User: How does this antibody Fv sit on its target, the 16S rRNA (guanine(966)-N(2))-methyltransferase RsmD from Chloroflexota?

Target: MGTQISGGKDRGRRLYSVSADIRPTSQKLRLAIFSILSFLPDSPRVLDLYAGSGTFGLEALSRGAAHADFVEVNARLCKIIHMNIKLLGYQDRAKVIKTKVERSFDTLLTEYEDNFGGHDGGYDLVFLDPPYKNNPWEEVLGNPVWDVLMKPSGVLIAEHSTEMVLKDYYNKLICRQNRNYGDSSITIFKLSAN

Starting design: VH: DVKLQESGGGLVQPGGSLKLSCAASGFTFSKFDMSWVRQTPEKRLEWVAYIDSKGGTTYYPDTVKGRFTISRDNAKNTLYLQMNSLKEDTAMYYCARLFNGRSYRFYFRVWGAGTTVTVSS VL: DIQMTQSPSSLSASLGGKVTITCKASQDIGKYLAWYQHKPGKGPRLLIHYAYLLKPGIPSRFSGSGSGRDYSFSISNLEPEDIATYYCLQFESGATFGGGTKLEIK

Predicted starting complex, target first:
């Protein structure tokens, strides 16, 4: 059973996936995440960390994102993301970065520099859903690069186990909202004013 | 390939003036903030001027403020440093392309090979 | 102004060995720190930024670490091409270089 795009121009399209996928995301949680897209500037730039088969970033593209970057360490999953990008025709608006998230930041900063000259760029929306076995929160969320890689008006959405209580802040990120959806929760961060 | 080429160094008397140039190629010059950095004879590195991509904002450390002026001509892909009232300013001067991390957080990602300025009586 | 104290000012090491250079900031700089290599006749080269992020093309024998006010840079498996002067740079507020470390291979 492959994941279907739930909204936007590709609504109803079925994506390639791996057979052992995985923890099902609540329908309510998915709807809450994608409702946030309606509050972003038109044609947002999106970053999908721990992308898996790319469901989040592809859904964002279907719903009008101008660009999506996917960070995924697993070569087989990267191939699946590429196949889905081709299936939906997003080759010019998507990029797959095969690396660990913790090691992706130099690549992302280089692309920021190449595309924007070192300022006025960044992502409108960052999404991360790391494997629960890892505890990446301090290293990833506490990274100082977010003050560059996120636009000042940008939003970072962390999907995590409801049992995991994230801090009110991580370096440049401050929690604005937390929502529980059964065993899974999202925490929404914005850049601090300073 | 990205290249920065400094020129205009030389020997100058104390109190004199000199204008350095830096020719940029291999990138869209008008997208990038730029800087001058110098290396003293004691091998210390000192940032001496900053200019934003449009030329509207400049910054200087106290050691050169009022004496040095950074400018740019985006149509010619050229960065300049006008140095006046020269004194303890003997150094190798480097042109540098910046990464601007917002809130005055910038560092130097691409450097030229430098041009030497010698201030001697 | 944020001051940077880099140690040592010079050192000698054997090929294949390991060296460590330190920088201490006068205040917390939040990992806004870079490491540069400088060889005579060339411009400085960025090796590491954000305290630990290795630039593409830089060998993995170079590494950086630290937080707060205290930062370290290491080179393992030293090669002849590593003969250079190394500098840290804080970029939390403005730009301040450390005093530099001249590395020689004996």
């Amino acid at each position: 059973m492959g994941t279907q795009i739930s909204g936007g121009k590709d609504r109803g399209r079925r994506l390639y996936s791996v057979s052992a996928d995985i923890r099902p995301t609540s329908q309510k949680l998915r709807l809450a995440i994608f409702s946030i897209l309606s509050f972003l500037p038109d044609s947002p730039r999106v970053l999908d960390l721990y992308a898996g088969s790319g469901t989040f970033g592809l859904e964002a593209l279907s719903r009008g994102a101008a660009h999506a970057d996917f960070v995924e360490v697993n070569a087989r999953l990267c191939k699946i993301i590429h196949m889905n990008i081709k299936l939906l025709g997003y080759q010019d608006r998507a990029k797959v970065i095969k690396t660990k998230v913790e090691r992706s930041f130099d690549t992302l900063l280089t692309e920021y520099e190449d595309n924007f000259g070192g300022h006025d760029g960044g992502y409108d929306l960052v999404f991360l859903d790391p494997p629960y076995k890892n505890n990446p929160w301090e290293e990833v969320l506490g990274n100082p690069v977010w003050d560059v890689l996120m636009k000042p008006s940008g939003v970072l959405i962390a999907e995590h186990s409801t049992e995991m209580v994230l801090k009110d802040y991580y370096n440049k990120l401050i929690c604005r909202q937390n929502r529980n959806y059964g065993d899974s929760s999202i925490t929404i961060f914005k850049l601090s004013a300073n | 390939d990205v290249k920065l080429q400094e020129s205009g160094g030389g020997l100058v008397q104390p109190g004199g003036s000199l204008k350095l140039s830096c020719a940029a190629s291999g990138f869209t010059f008008s997208k990038f903030d730029m800087s001058w950095v110098r290396q003293t004879p004691e091998k210390r590195l000192e940032w001496v001027a900053y200019i934003d991509s449009k030329g509207g904002t400049t910054y200087y450390p106290d050691t050169v403020k009022g004496r040095f002026t950074i400018s740019r001509d985006n149509a010619k892909n050229t960065l300049y440093l006008q140095m006046n009232s020269l004194k303890e300013d003997t150094a190798m001067y480097y042109c540098a392309r910046l990464f601007n991390g917002r809130s005055y957080r910038f560092y130097f990602r691409v450097w030229g090979a430098g041009t030497t300025v010698t201030v001697s009586s | 102004d944020i001051q940077m104290t880099q140690s040592p000012s010079s050192l000698s090491a054997s090929l294949g060995g390991k060296v460590t250079i330190t920088c201490k900031a006068s205040q917390d700089i939040g990992k806004y720190l870079a490491w540069y290599q400088h060889k005579p006749g060339k411009g400085p080269r960025l090796l590491i930024h954000y305290a630990y992020l290795l630039k593409p093309g830089i060998p993995s024998r170079f590494s950086g670490s630290g937080s707060g006010r205290d930062y370290s840079f290491s080179i393992s498996n030293l090669e002849p091409e590593d003969i250079a002067t190394y500098y840290c740079l804080q970029f939390e507020s403005g730009a301040t270089f450390g005093g530099g470390t001249k590395l020689e291979i004996k």

Advisor: All structures and binding effects here come from computation, and none is measured. HC and LC mark the antibody's heavy and light chains, each numbered sequentially; residues without either label are the target's.

The Fv lies across two helical stretches of the target, around Phe105 to Glu113 and Pro144 to Val148. The third HC loop spans both, with arginines meeting Glu113 and Asp147 and a phenylalanine between the helices. Alongside it, the first two LC loops set tyrosines against Pro144 and its neighbors.

User: What happens with HC arginine 105 to glycine?

Advisor: HC Arg105 forms a salt bridge with Asp147, though it also lies near the positive Lys172. The substitution is predicted to impair binding. Glycine makes no lasting contact, and LC Tyr32 loses its packing against both residues. The bridge seems to be worth more than the nearby repulsion costs.

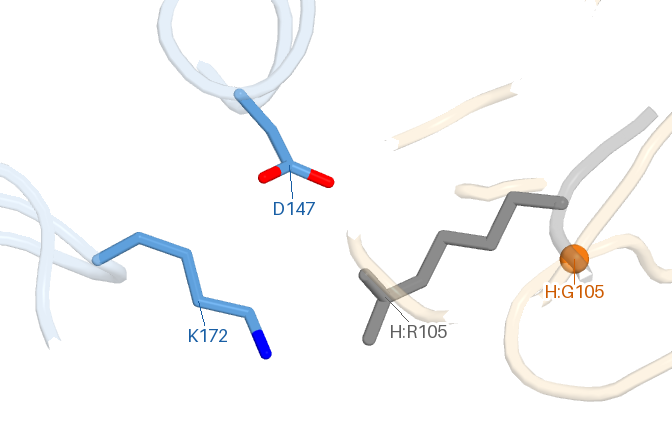
HC arginine 105 to glycine beside Asp147 and Lys172, with the old side chain gray, the new residue orange and target residues blue. Throughout, dashed lines are the polar contacts of just the one model drawn; the text goes by what most predictions agree on, which may be fewer bonds.

User: And LC tyrosine 50 to histidine?

Advisor: LC Tyr50 rests against Leu109, Pro144 and Val145. Predicted affinity falls sharply, and the variant has no reliable placement on the target. Histidine is smaller and more polar, so it probably covers this hydrophobic patch poorly.

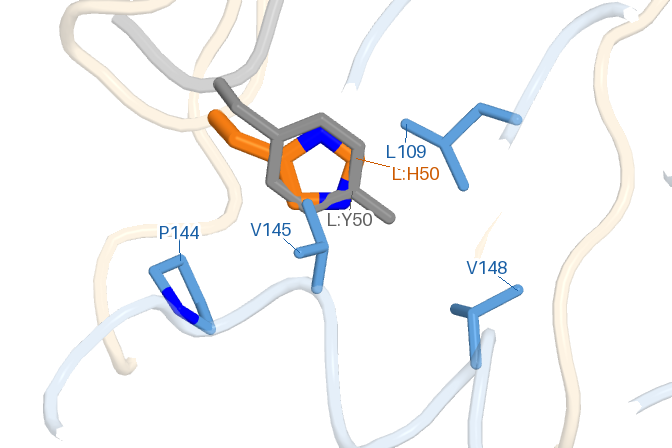
LC tyrosine 50 to histidine, with Leu109, Pro144, Val145 and Val148.

User: Suppose HC phenylalanine 99 to leucine, arginine 102 to lysine and arginine 105 to glycine come together?

Advisor: HC Phe99 nestles among Leu109, Tyr112, Glu113 and Val148. HC Arg102 hydrogen-bonds to the backbone of Gly121, Asp147, Val148 and Met150, while HC Arg105 pairs with Asp147. Computed binding goes down. The leucine misses Leu109, the lysine keeps only the Val148 and Met150 bonds, and the salt bridge is gone. The glycine is unfavorable alone, so the effect of the other two is unclear.

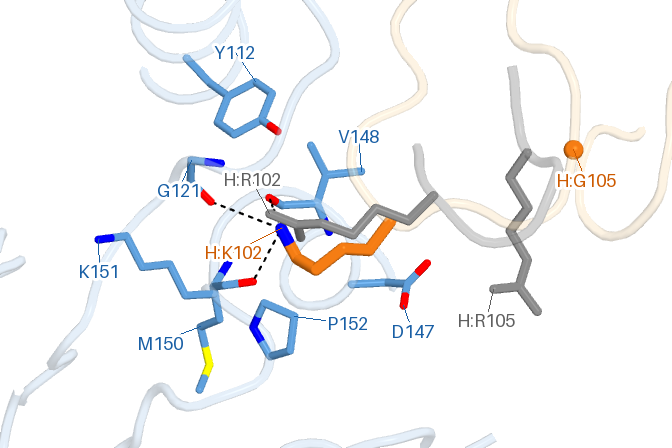
HC arginine 102 to lysine and arginine 105 to glycine, near Gly121, Asp147, Val148 and Met150.

User: What about LC tyrosine 52 to glycine?

Advisor: LC Tyr52 hydrogen-bonds to Asn143. Predicted affinity is essentially unchanged, although glycine gives up the contact. That bond may be worth little more than one to water. The starting design remains the current lead.

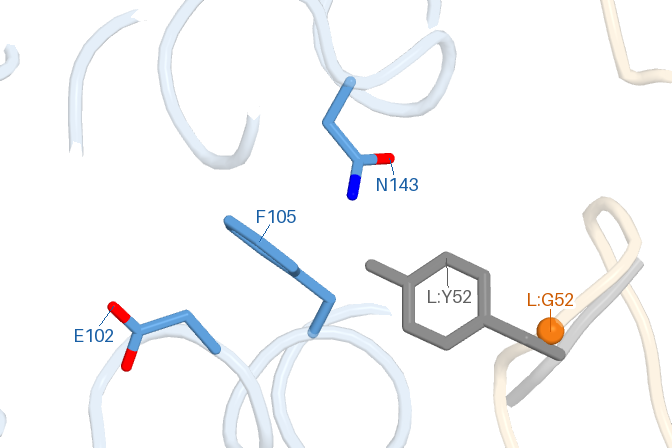
LC tyrosine 52 to glycine, with Glu102, Phe105 and Asn143.

User: How about HC arginine 102 to isoleucine, HC arginine 109 to lysine and LC glycine 30 to leucine?

Advisor: HC Arg102 holds its backbone bonds, HC Arg109 bonds to Thr110 and pairs with Glu113, and LC Gly30 only grazes Pro144. This variant is expected to be a much weaker binder, with no dependable arrangement in the complex. An isoleucine side chain cannot donate hydrogen bonds, which is a plausible cause, but any of the three could contribute.

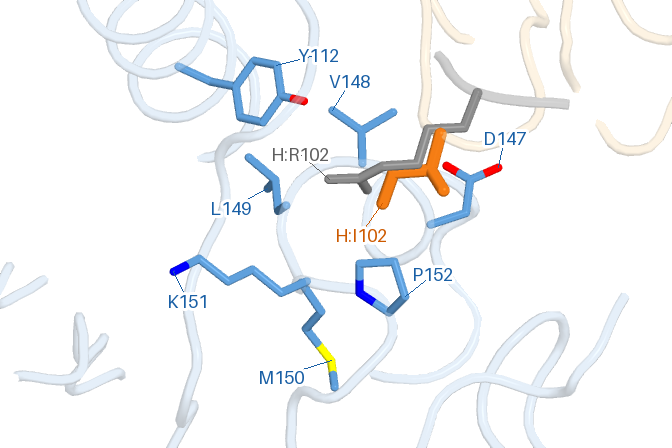
HC arginine 102 to isoleucine, overlaid on the earlier design's pose near Asp147, Val148, Met150 and Pro152.

User: What does HC glycine 101 to glutamate do?

Advisor: HC Gly101 brushes Asp147 and Val148. The substitution is computed to be strongly unfavorable, leaving the Fv's position uncertain. Glutamate may crowd the site, repel Asp147 or disturb a loop shape that needs glycine.

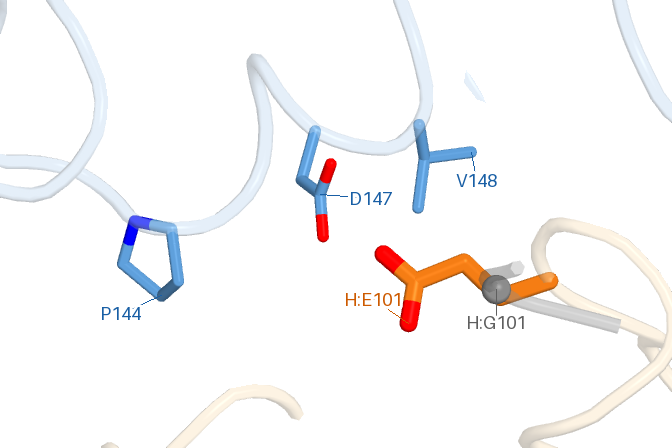
HC glycine 101 to glutamate, with Pro144, Asp147 and Val148.

User: And HC phenylalanine 99 to arginine, with HC arginine 105 to tyrosine and LC leucine 53 to proline?

Advisor: These residues supply, in turn, the packing between the helices, the Asp147 salt bridge and a contact with Phe105. Computed binding drops steeply, and no trustworthy complex emerges. A charge in a largely hydrophobic site, a lost ion pair and a loop constrained by proline are all possible causes.

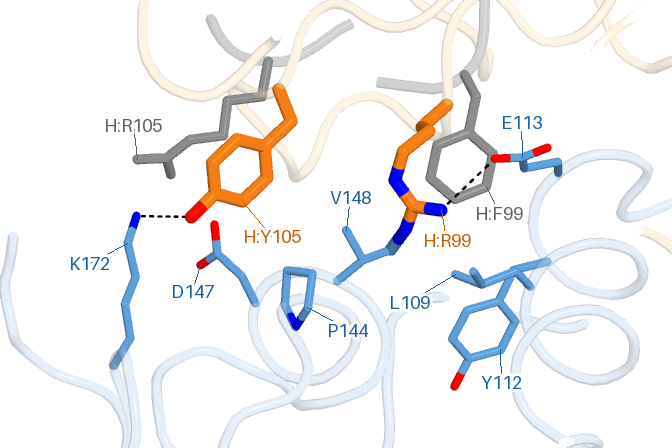
HC phenylalanine 99 to arginine and arginine 105 to tyrosine, amid Leu109, Tyr112, Glu113, Asp147 and Val148.

User: What about HC arginine 102 to aspartate alone?

Advisor: Besides its backbone bonds, HC Arg102 leans on Val148 and Pro152. The change is predicted to impair binding severely, and the docking becomes unreliable. Backbone carbonyls at the end of a helix suit a positive hydrogen-bond donor, so a short, negative side chain is probably a poor match.

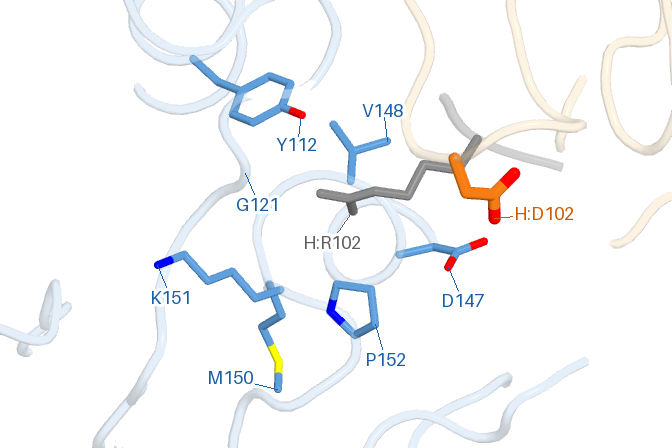
HC arginine 102 to aspartate, facing Gly121, Asp147, Val148 and Met150.

User: How does LC glycine 30 to asparagine fare?

Advisor: LC Gly30, in the first LC loop, has just its faint contact with Pro144. Predicted affinity rises, and this variant becomes the current lead. The asparagine hydrogen-bonds to Asn171, suggesting that its amide reaches a polar partner unavailable to glycine. LC Tyr52 also picks up a bond to the Glu102 backbone.

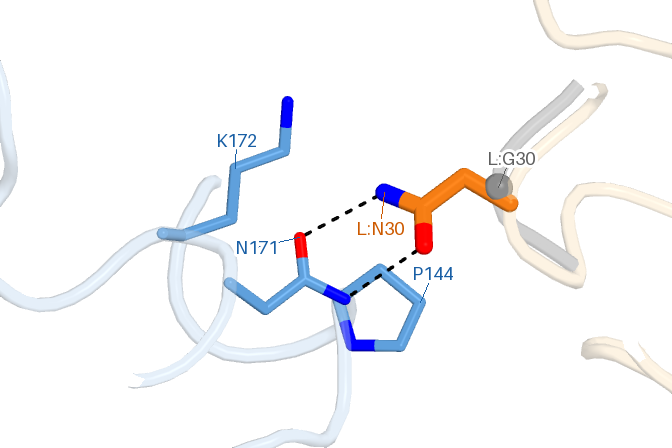
LC glycine 30 to asparagine, with Pro144, Asn171 and Lys172.

User: What if HC leucine 98 to serine, LC leucine 54 to tyrosine and LC proline 56 to asparagine are added?

Advisor: HC Leu98 skims Glu113, LC Leu54 skims Asp106, and LC Pro56 sits against Asp106. Computed binding goes up greatly, and all three enter the current lead. The serine has no stable contact, and the tyrosine lightly meets Arg103 and Asp106. LC Asn56 hydrogen-bonds to Asp106 and Thr107, using its backbone as well for Asp106. Proline has no backbone NH to donate, so this is an attractive explanation, though the asparagine is not tested alone.

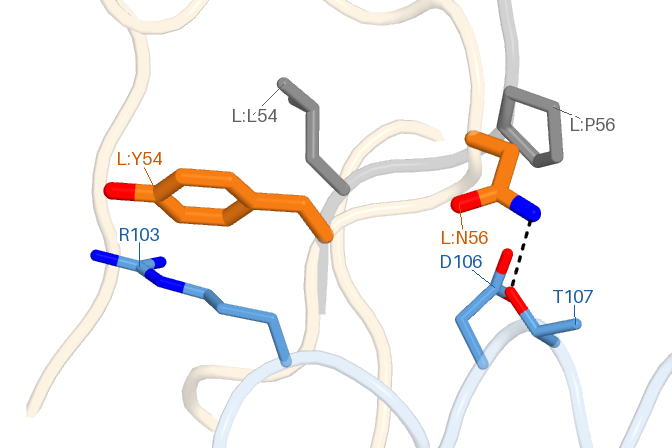
LC proline 56 to asparagine and leucine 54 to tyrosine, near Arg103, Asp106 and Thr107.

User: And HC serine 98 to leucine, reversing one of those?

Advisor: HC Ser98 stays clear of the target. The reversal is computed to be favorable and is kept in the current lead, so the previous gain evidently comes from the LC pair. Leucine only grazes Glu113, while HC Lys31 gains contact with Gly117 and HC Asp33 lets go of His119. These contacts hardly explain the result; leucine may support the loop's shape.

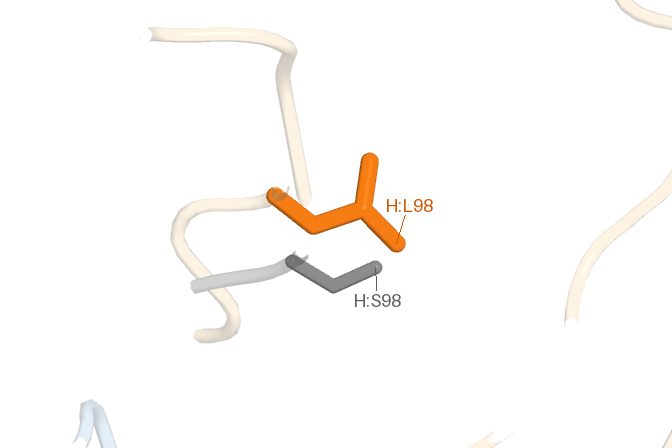
HC serine 98 to leucine, with no target residue close enough to draw.

User: What about LC tyrosine 50 to alanine?

Advisor: In the current lead, LC Tyr50 covers Pro144 and Val145, and its backbone bonds to Asn143. Predicted affinity falls a long way. Alanine retains only Pro144, HC Tyr104 makes new contacts along that helix, and HC Arg105 loses its salt bridge. Together with the histidine result, this suggests the patch needs a large, mostly nonpolar ring.

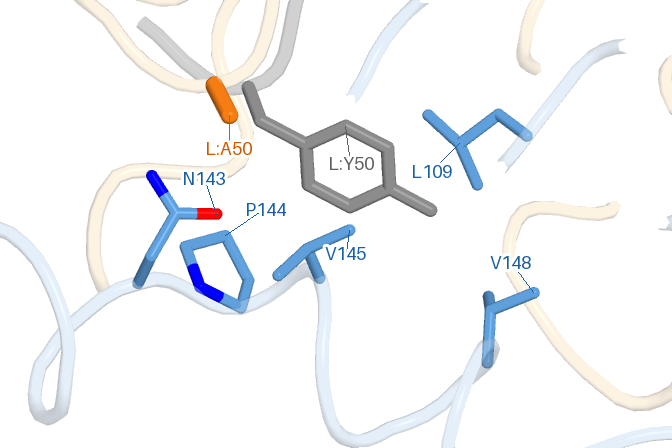
LC tyrosine 50 to alanine, with Leu109, Asn143, Pro144, Val145 and Val148.

User: And HC serine 53 to proline?

Advisor: HC Ser53, in the second HC loop, now touches His119 only lightly. Computed binding stays about level, and the current lead stands. Proline settles against His119 and HC Asp33 regains its bond there, so extra contact with this target loop apparently adds little.

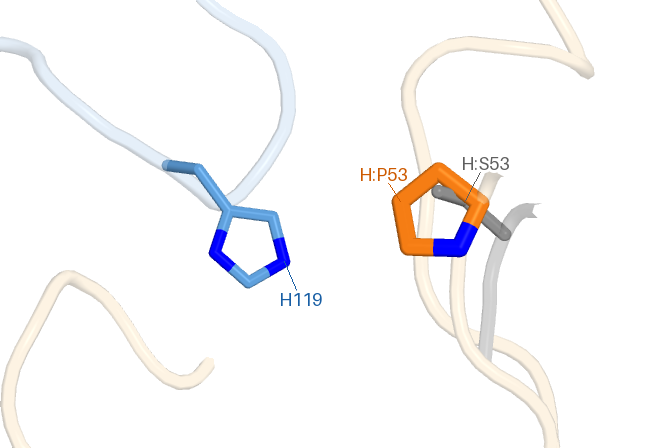
HC serine 53 to proline, next to His119.

User: What happens with LC tyrosine 32 to glutamate?

Advisor: LC Tyr32 lies against Pro144 and Lys172 and hydrogen-bonds to Asp147. The variant is expected to be a far weaker binder. Glutamate forms a salt bridge with Lys172 but loses the other two partners. One ion pair probably cannot replace the ring's packing and hydrogen bond, especially with the negative Asp147 nearby.

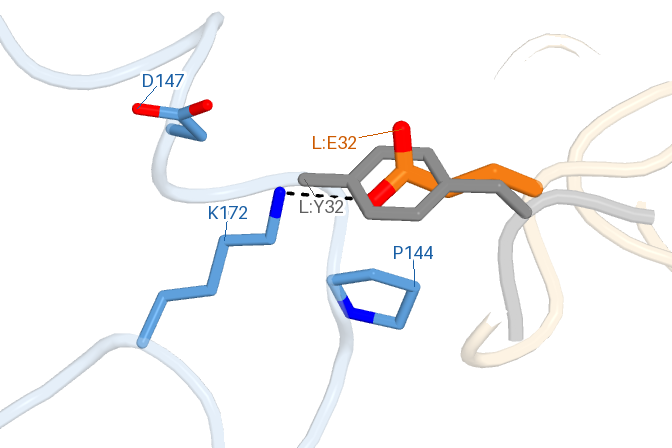
LC tyrosine 32 to glutamate, with Pro144, Asp147 and Lys172.

User: How about LC tyrosine 54 to arginine?

Advisor: LC Tyr54 rests on Arg103 in the current lead. The substitution is predicted to impair binding. It brings a positive charge close to Arg103, likely trading favorable ring contact for repulsion, and HC Arg109 loses a salt bridge it has formed with Asp106.

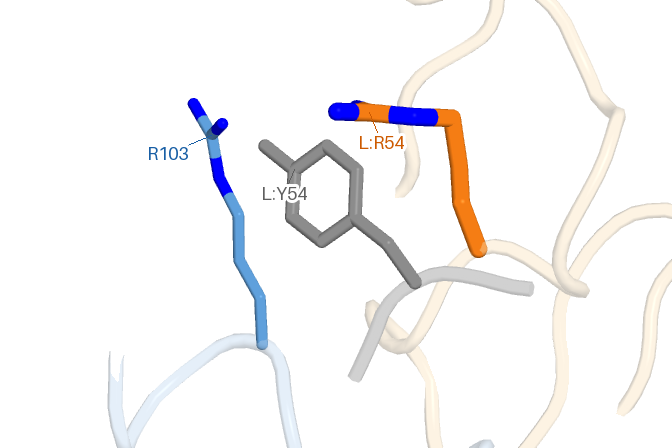
LC tyrosine 54 to arginine, beside Arg103.

User: And HC leucine 98 to isoleucine?

Advisor: HC Leu98 makes only its marginal contact with Glu113. Predicted affinity holds roughly steady, and leucine stays. Isoleucine has no consistent target contact, which fits an indirect role that either hydrophobic side chain fills better than serine.

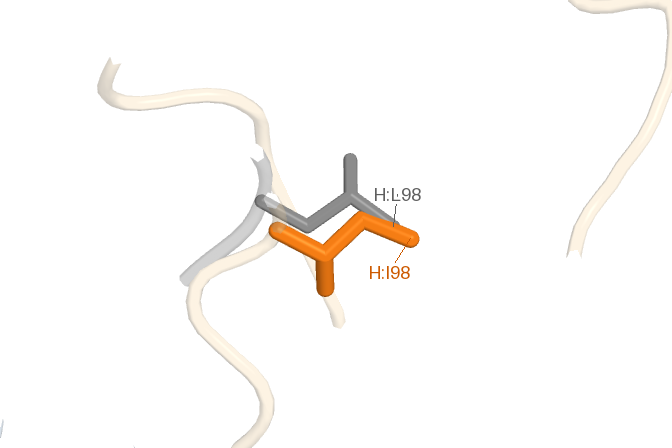
HC leucine 98 to isoleucine, with no target residue near enough to show.

User: What about HC arginine 97 to leucine, LC tyrosine 52 to phenylalanine and LC tyrosine 54 to alanine?

Advisor: HC Arg97 pairs with Glu113. LC Tyr52 now bonds to the Glu139 backbone and leans on Asn143, and LC Tyr54 lies on Arg103. Computed binding goes down sharply. The leucine loses the salt bridge, the phenylalanine and alanine make only glancing contacts, and HC Arg109 loses its links to Asp106 and Thr110. Since LC position 52 tolerates glycine in the starting design, the other two are likelier causes, though neither is isolated.

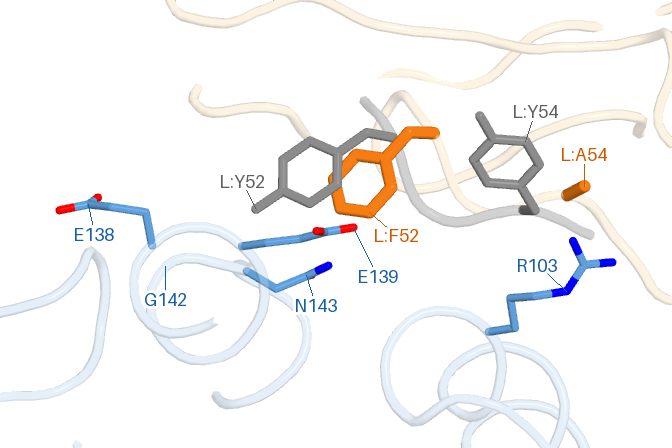
LC tyrosine 52 to phenylalanine and tyrosine 54 to alanine, near Arg103, Glu139 and Asn143.

User: Which design comes out best overall?

Advisor: It is the one carrying LC glycine 30 to asparagine, leucine 54 to tyrosine and proline 56 to asparagine, with the original HC. Its interface is confidently modelled, and it is expected to be a much stronger binder than the starting design.

Final design: VH: DVKLQESGGGLVQPGGSLKLSCAASGFTFSKFDMSWVRQTPEKRLEWVAYIDSKGGTTYYPDTVKGRFTISRDNAKNTLYLQMNSLKEDTAMYYCARLFNGRSYRFYFRVWGAGTTVTVSS VL: DIQMTQSPSSLSASLGGKVTITCKASQDINKYLAWYQHKPGKGPRLLIHYAYLYKNGIPSRFSGSGSGRDYSFSISNLEPEDIATYYCLQFESGATFGGGTKLEIK

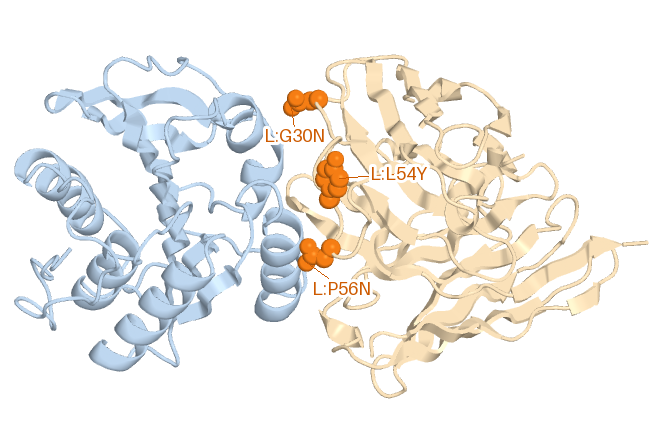
The whole final complex, with the target pale blue, the binder pale orange and side chains that differ from the start as orange spheres.

User: So what does this target want from a binder?

Advisor: The predictions favor an aromatic center surrounded by well-placed hydrogen-bond donors. LC Tyr50 and LC Tyr32 cover the surface around Pro144, HC Arg102 engages the backbone near the end of that helix, and HC Arg105 pairs with Asp147. HC Phe99 between the helices, and HC Arg97 and HC Arg109 at Glu113, also look worth keeping, though they are changed only in combinations.

At the edges, the predictions favor LC Asn30 for Asn171, and LC Tyr54 with LC Asn56 for Arg103, Asp106 and Thr107. HC position 98 prefers leucine or isoleucine, while LC position 52 and HC position 53 show some freedom. The changes to avoid are shrinking LC Tyr50, removing the HC Arg105 side chain, putting a positive charge beside Arg103, and placing acidic residues near Asp147 at HC positions 101 and 102 or LC position 32.